# Reading a nanobody interface, swap by swap

The surface this nanobody covers belongs to an ABM domain-containing protein from Catenulispora. It combines a largely hydrophobic stretch of beta sheet with neighbouring helices that carry both polar and nonpolar side chains.

Target sequence: MSILSHARFTASEGQTESFERIIAELAARAIAEPGTLMYRFFRGTPGTYAVIEQYADAEAAQAHQAANADLLAQIDGCTKEVSITLHGPVGPEIREWAQQAPNVTLFEEPI

Starting nanobody: QVQLQESGGGLVQPGGSLRLSCAASGSIIGINIVGWYRQAPGKQREPVAISHSDGKTFYAEPVKGRFTISRDNAQNKVYLQMNSLKPEDTAVYYCWLLGFGGWIRSWGQGTQVTVSS

This is the structural model for those sequences.
């Protein structure tokens, strides 16, 4: 069963151009990743963004993160007010991480 | 949020070695990416070494062959072995971890490494 992630961010002041360059490259790389089923960014009100991510499973999500560690590390300088909603069977390791992160909401059980 | 505390920094002569340690307040087993960054005076924070849970590692070009990252999941620690230190390695070194999805990260407080005669 796939995992869905919805992340929301505010770009740091003066950093929207840098943020948009980085996410464009992330989206381009994600197309080539076999376990990444969806990886799409959206603009909201000025300076705000969302990404919808879908992975075949927890291992595929981990593979995406490993493959793009360089770009993901650069995001830290460009964003603030990050929040994440995770859906699906993330497993005990991701669950433990999510429970320790106050800006993450987890929904594991499908209906 | 997992809190991180670095130790092992100090003053060392060129060619010397140091081992940095980073203690995490919670389990790091489900954390895919841990690593070390450094910041020299007047410069931006830059990556030094990154360890993935699948066993892959990445090193910045200036440190390849000299630095080794490792993790001890049972003790919730991350290490950086630094050999053949040079004056340009002088910086504050930060332990860092990236939570699931890659959007939320934790930083340590930093430990000073000074390489000087």
């Amino acid at each position: 069963m796939s995992i869905l992630s919805h992340a929301r961010f505010t770009a740091s002041e003066g950093q929207t151009e840098s943020f948009e360059r980085i996410i464009a490259e992330l989206a381009a790389r994600a197309i080539a990743e076999p376990g990444t089923l969806m990886y799409r960014f959206f603009r909201g009100t000025p300076g705000t963004y969302a990404v919808i991510e879908q992975y075949a499973d927890a291992e595929a999500a981990q593979a995406h993160q490993a493959a793009n560690a360089d770009l993901l590390a650069q995001i830290d300088g460009c964003t603030k007010e990050v929040s994440i909603t995770l859906h699906g069977p993330v497993g005990p390791e991701i669950r433990e991480w999510a429970q320790q992160a106050p800006n993450v909401t987890l929904f594991e059980e499908p209906i | 949020q997992v809190q991180l505390q670095e130790s092992g920094g100090g003053l060392v002569q060129p060619g010397g070695s140091l081992r940095l340690s980073c203690a995490a307040s919670g389990s790091i087993i489900g954390i895919n990416i841990v690593g070390w960054y450094r910041q020299a005076p007047g410069k931006q924070r830059e990556p030094v070494a990154i360890s993935h849970s699948d066993g892959k590692t990445f090193y910045a070009e200036p440190v390849k062959g000299r630095f080794t990252i490792s993790r001890d999941n049972a003790q919730n620690k991350v290490y950086l072995q630094m050999n053949s230190l040079k004056p340009e390695d002088t910086a504050v070194y930060y332990c860092w971890l990236l939570g699931f999805g890659g959007w939320i990260r934790s930083w340590g407080q930093g430990t000073q490494v000074t390489v000087s005669s």

All structures and binding effects here are computed, and none has been tested experimentally. Residues are numbered sequentially along each chain, without an antibody numbering scheme. Every swap is in the nanobody, and each candidate is compared with the reference, the best design so far.

## 1. What does I31L+I33P+G101F do?

In CDR1, I31 grazes the target's W97, and I33 rests on its Q65 and A69. In CDR3, the backbone of G101 hydrogen-bonds to that same Q65.

Prediction: binding improves, and this becomes the reference. L31 meets the target's E93, P33 keeps its predecessor's partners, and F101 packs against the target's I3, S5, Y55, A61, L86 and I94. Filling that mostly nonpolar pocket plausibly helps, though the swaps cannot be credited separately here.

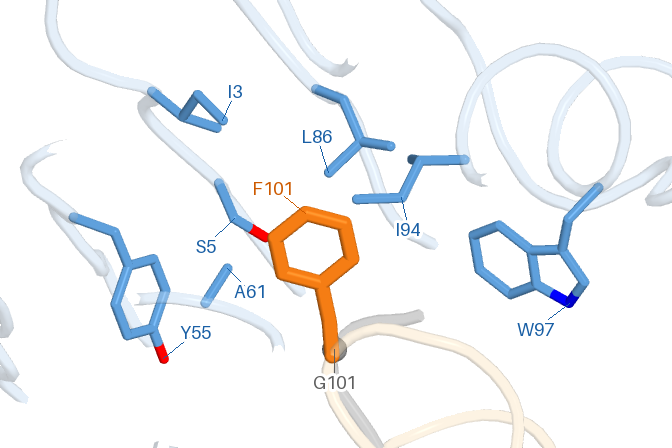
G101F beside target I3, Y55, L86 and I94, with the old side chain gray, the new one orange and target residues blue. Here and below, any dashes link polar atoms that lie close in one sampled model; the description keeps to bonds found in a majority of the models.

## 2. How does W96L+G102F fare?

In CDR3, W96 lies against the target's A73, while G102 brushes its Q65 and L72.

Prediction: the candidate binds far worse, with no reliable placement on the target. Losing the tryptophan, crowding position 102 or both could be responsible.

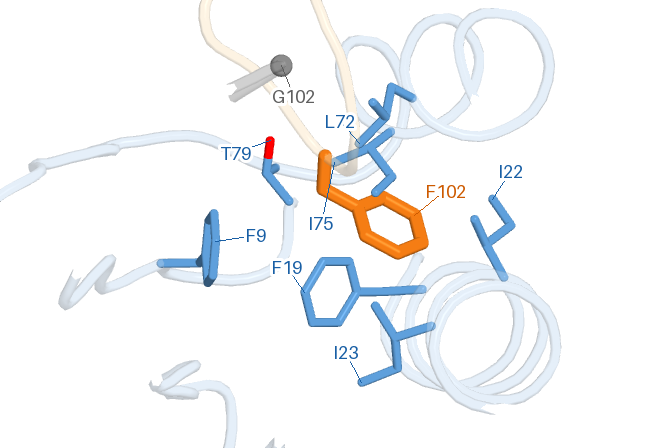
G102F overlaid on the reference pose, near target F9, L72 and I75.

## 3. What about G102V alone?

Only the glycine near the target's Q65 and L72 changes, gaining a small branched side chain.

Prediction: the modelled interface deteriorates sharply, and the pose becomes uncertain. The loop probably has no room for a side chain here, or needs a backbone shape that glycine adopts easily.

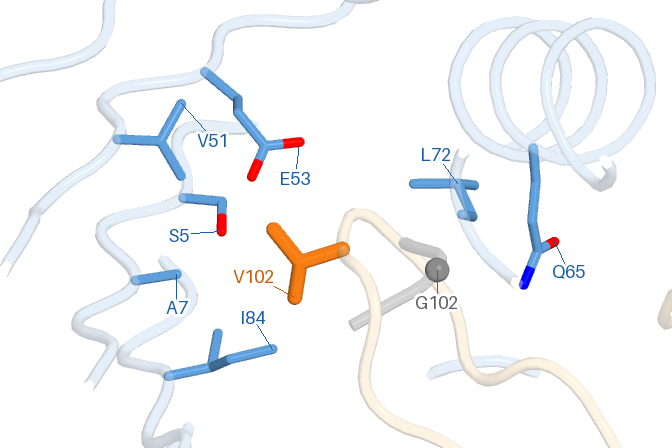
G102V with target V51, E53, Q65 and L72.

## 4. What follows from W103F?

CDR3's W103 sits among the target's A7, F9, L26, F41, V51, L72, I75 and I84, and hydrogen-bonds to its E53.

Prediction: binding is severely impaired, and no dependable pose emerges. Phenylalanine is smaller and lacks the ring NH, so it likely underfills the pocket and leaves E53 without its partner.

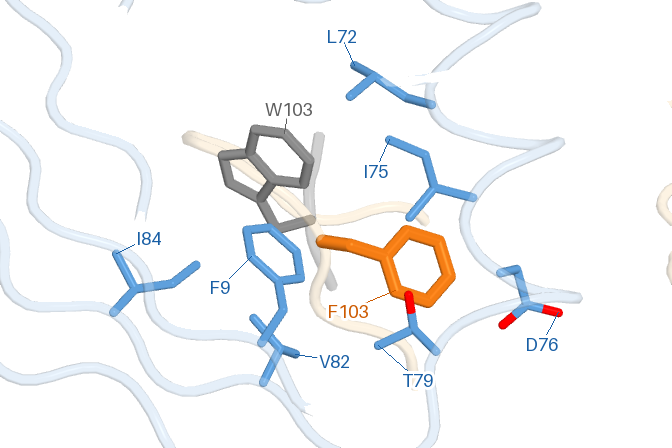
W103F with target F9, L72, I75 and I84.

## 5. Where does I28L+L31F lead?

These CDR1 residues touch a target helix, I28 at W97 and L31 at E93.

Prediction: binding is essentially unchanged, so the reference stays. Both replacements keep the same partners, suggesting that this edge tolerates different hydrophobic shapes.

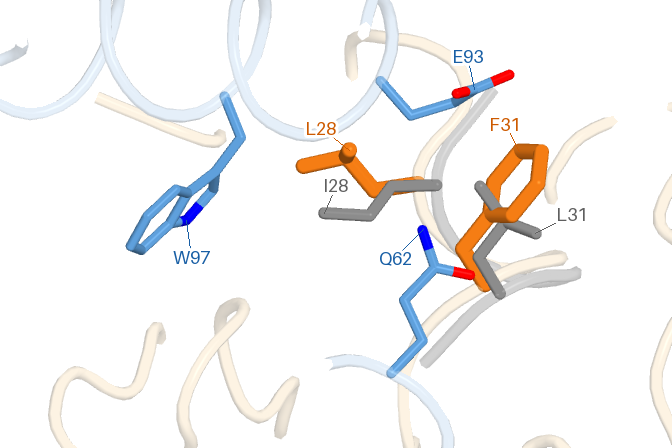
I28L and L31F near target E93 and W97.

## 6. What does R105G change?

CDR3's R105 packs against the target's D76, forms a salt bridge with it, and hydrogen-bonds to the backbone of the target's L72.

Prediction: this candidate binds worse. Glycine hardly reaches D76, and the nanobody's L98 loses its backbone hydrogen bond to the target's Q65. A little new packing elsewhere apparently cannot replace the arginine's polar interactions.

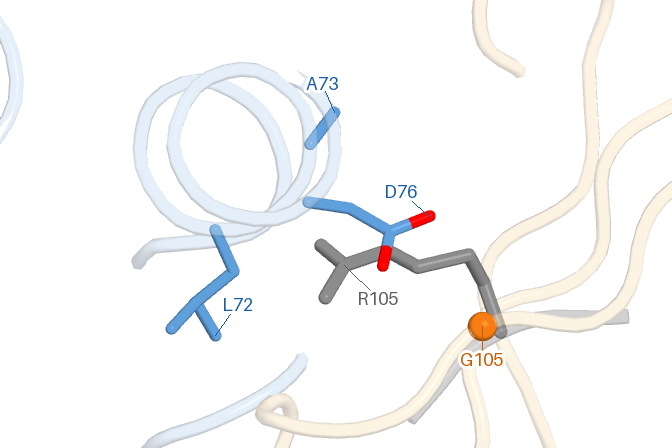
R105G with target L72, A73 and D76.

## 7. How does G99Q+G102K compare?

Both CDR3 glycines lie by the target's Q65: G99 makes a backbone hydrogen bond to it, while G102 only skims it and nearby L72.

Prediction: binding suffers greatly, and the nanobody has no convincing position. Losing G102 may be enough, as in candidate 3, so the effect of Q99 is unresolved.

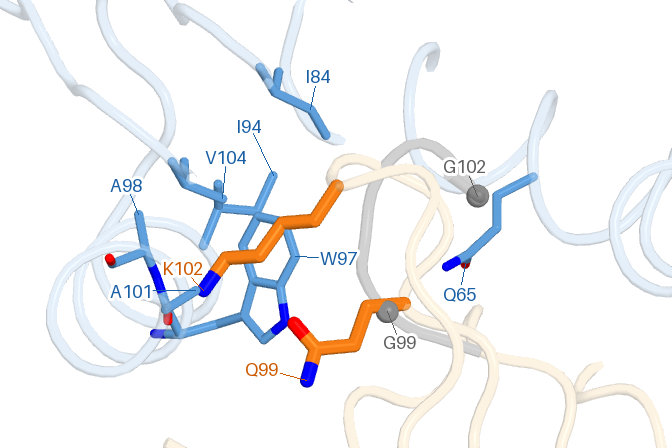
G99Q and G102K overlaid on the reference pose, near target Q65, I84 and W97.

## 8. What comes of L98Y+G99W+I104R?

The backbones of L98 and G99 hydrogen-bond to the target's Q65, and L98 also touches its L72. I104 packs on the target's I84, W97 and N103.

Prediction: the modelled interface deteriorates badly, leaving no trustworthy pose. The bulky rings may crowd the loop, and arginine brings charge to a largely nonpolar patch. Any of these could be the cause.

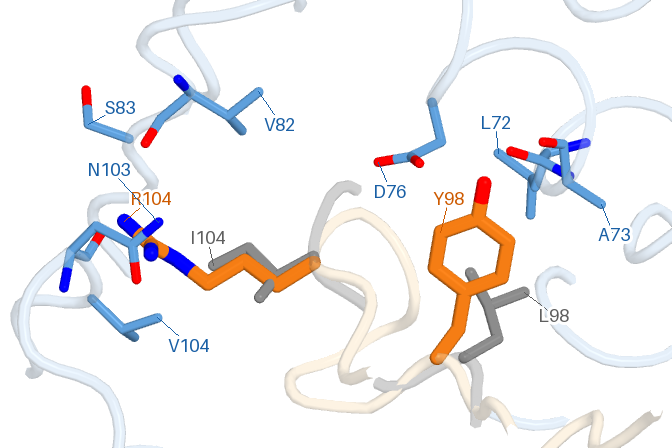
L98Y and I104R overlaid on the reference pose, near target L72, V82 and N103.

## 9. What is the effect of L31D+F100W+I104T?

L31 touches the target's E93, and CDR3's F100 its Q62, E93, I94 and W97. I104 rests on the target's I84, W97 and N103.

Prediction: the swaps impair binding. W100 keeps the same partners, but D31 shifts to the target's Q62, and T104 makes only glancing contact. The nanobody's W103 also loses the target's L72 and I84. Thinner hydrophobic packing is a likely cause, perhaps alongside repulsion between D31 and the target's E93.

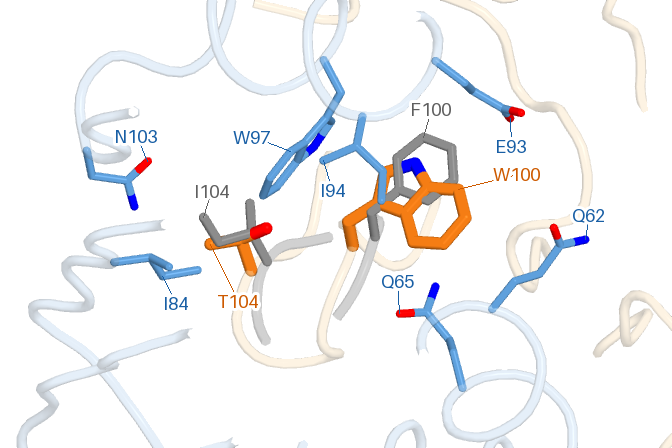
F100W and I104T with target Q62, I84, I94 and W97.

## 10. How about F100L+F101Y+W103A?

F100 leans on the target's helices around I94 and W97. F101 occupies the pocket by the target's Y55 and L86, and W103 the one by its F9 and E53.

Prediction: binding is far worse, with no credible pose. Since even phenylalanine is poorly tolerated at 103, alanine could explain this alone, which leaves the other swaps hard to judge.

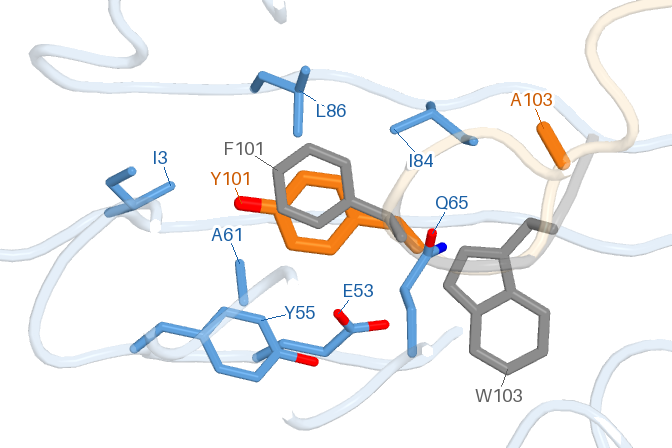
F101Y and W103A with target E53, Y55, I84 and L86.

## 11. What happens with L31F+P33L+G102S?

L31 contacts the target's E93, P33 its Q65 and A69, and G102 lightly its Q65 and L72.

Prediction: a large loss of binding, and no well-defined pose. F31 is tolerated in candidate 5, so suspicion falls on losing the proline, the glycine or both.

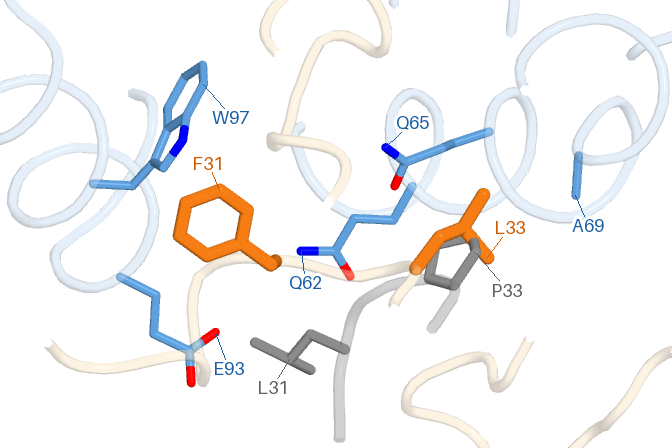
L31F and P33L with target Q65, A69, E93 and W97.

## 12. What does P33I+W103A bring?

P33, against the target's Q65 and A69, returns to isoleucine. W103, which fills the pocket by the target's F9 and bonds to its E53, shrinks to alanine.

Prediction: the modelled interface deteriorates drastically, and the placement is again unreliable. Emptying the tryptophan pocket probably suffices, masking any effect at 33.

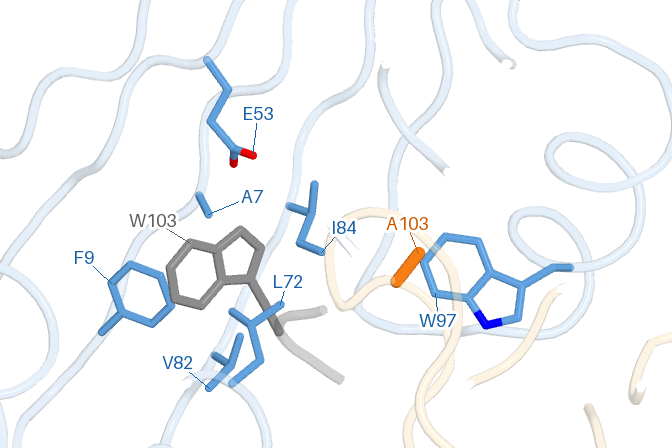
W103A overlaid on the reference pose, with target A7, F9, E53 and I84.

## 13. Where does L31I+F101L land?

L31 touches the target's E93, while F101 spans its I3, S5, Y55, A61, L86 and I94.

Prediction: it binds worse than the reference. I31 touches the target's E93 and I94. L101 keeps the target's Y55 and A61 and gains a backbone hydrogen bond to its Q65, but misses the rest of the pocket. That shorter reach is the likelier cause, though it is not tested alone.

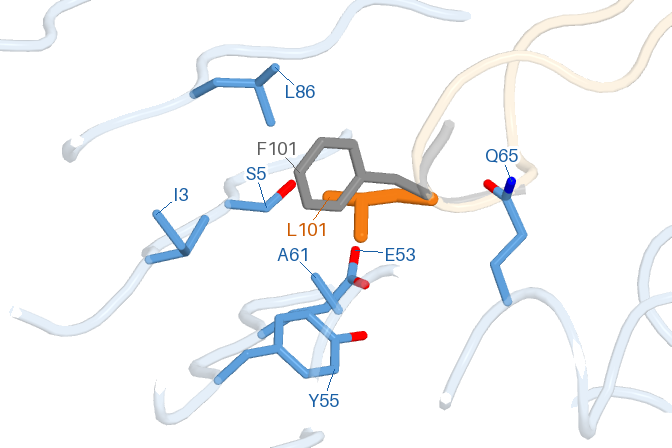
F101L with target I3, S5, Y55, A61 and L86.

## 14. What difference does H52A make?

In CDR2, H52 packs against the target's A69.

Prediction: the modelled interface improves, making this the new reference. A52 and the nanobody's D54 settle against the target's A66, I50 reaches its A73, and N32 hydrogen-bonds to its Q65, while L98's bond to that glutamine disappears. A smaller side chain probably lets CDR2 sit closer to this alanine-rich helix.

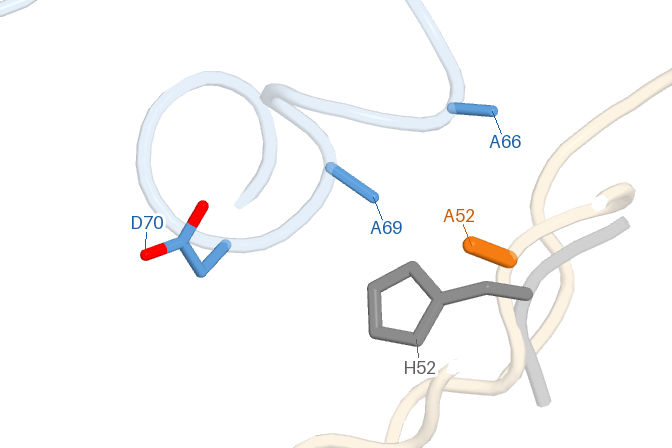
H52A with target A66, A69 and D70.

## 15. What results from K56R+I104L?

CDR2's K56 has no consistent target contact. I104 lies on the target's I84, W97 and N103.

Prediction: this candidate binds better and takes over as the reference. R56 reaches the target's A67, and L104 trades the target's N103 for V82 while keeping I84 and W97. Wider helix coverage and a more hydrophobic fit could each contribute.

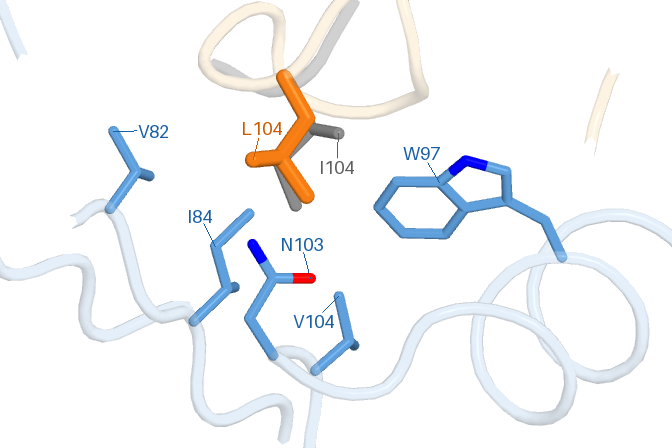
I104L with target V82, I84, W97 and N103.

## 16. How does G30R+P33I+F100L play out?

G30 makes no lasting contact. P33 sits on the target's Q65 and A69, and F100 on its Q62, E93, I94 and W97.

Prediction: binding is heavily impaired. R30 forms a salt bridge with the target's E93, but L100 retains only its I94 and W97. In the nanobody framework, Y37 loses the target's A73 and D76, and R45 loses its salt bridge to D76. The nanobody may be seated differently.

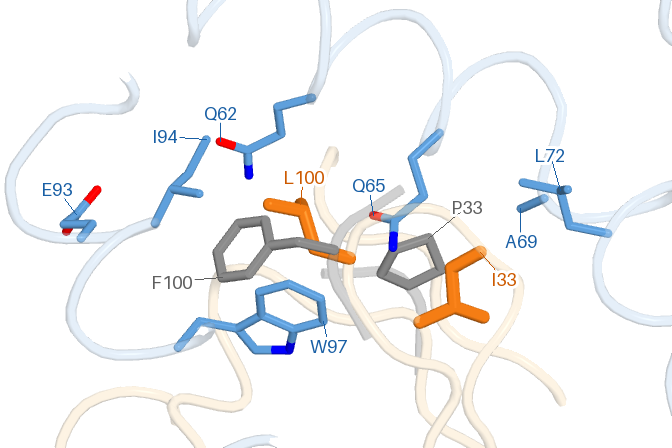
P33I and F100L with target Q65, A69, I94 and W97.

## 17. And P33I by itself?

Only the proline facing the target's Q65 and A69 changes.

Prediction: the candidate binds much worse. I33 keeps both partners and adds the target's L72, so local contacts do not explain the drop. Farther away, the nanobody's Y37 again loses the target's A73, and R45 its bridge to D76. Proline may hold CDR1 in a shape that seats the framework well.

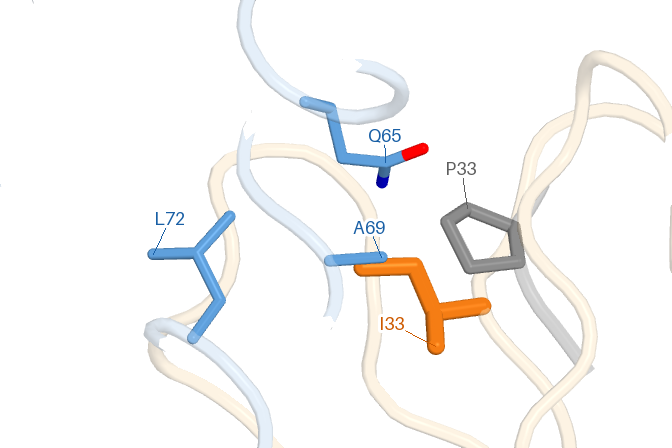
P33I with target Q65, A69 and L72.

## What this target wants

The best design is candidate 15, which carries I31L+I33P+H52A+K56R+G101F+I104L. It has a confidently modelled interface and is predicted to bind far better than the starting nanobody.

Final sequence: QVQLQESGGGLVQPGGSLRLSCAASGSIIGLNPVGWYRQAPGKQREPVAISASDGRTFYAEPVKGRFTISRDNAQNKVYLQMNSLKPEDTAVYYCWLLGFFGWLRSWGQGTQVTVSS

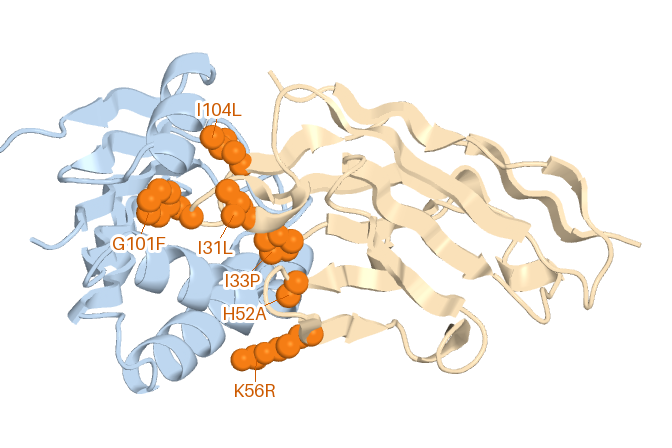
The whole final complex, with the target pale blue, the nanobody pale orange and side chains that differ from the start as orange spheres.

The predictions favor a CDR3 that fills the target's hydrophobic pockets. That means tryptophan at 103, paired with the target's E53, and phenylalanine at 101, reaching its I3 and L86. The best design also has an aromatic ring at 100 and leucine at 104, both against the target's W97, and keeps G99's backbone bonded to the target's Q65.

Along the helix running from the target's Q65 to A73, the predictions favor compact residues: proline at 33, alanine at 52 and glycine at 102. The target's acidic D76 suits nearby arginines, with the nanobody's R105 packing against it and R45 forming a salt bridge. Position 31 seems to accept different hydrophobic side chains.

The models argue against replacing G102 or P33, shrinking W103 or stripping away R105. More tentatively, since these swaps come only in combinations, they discourage a smaller residue at 101 and a polar or charged one at 104.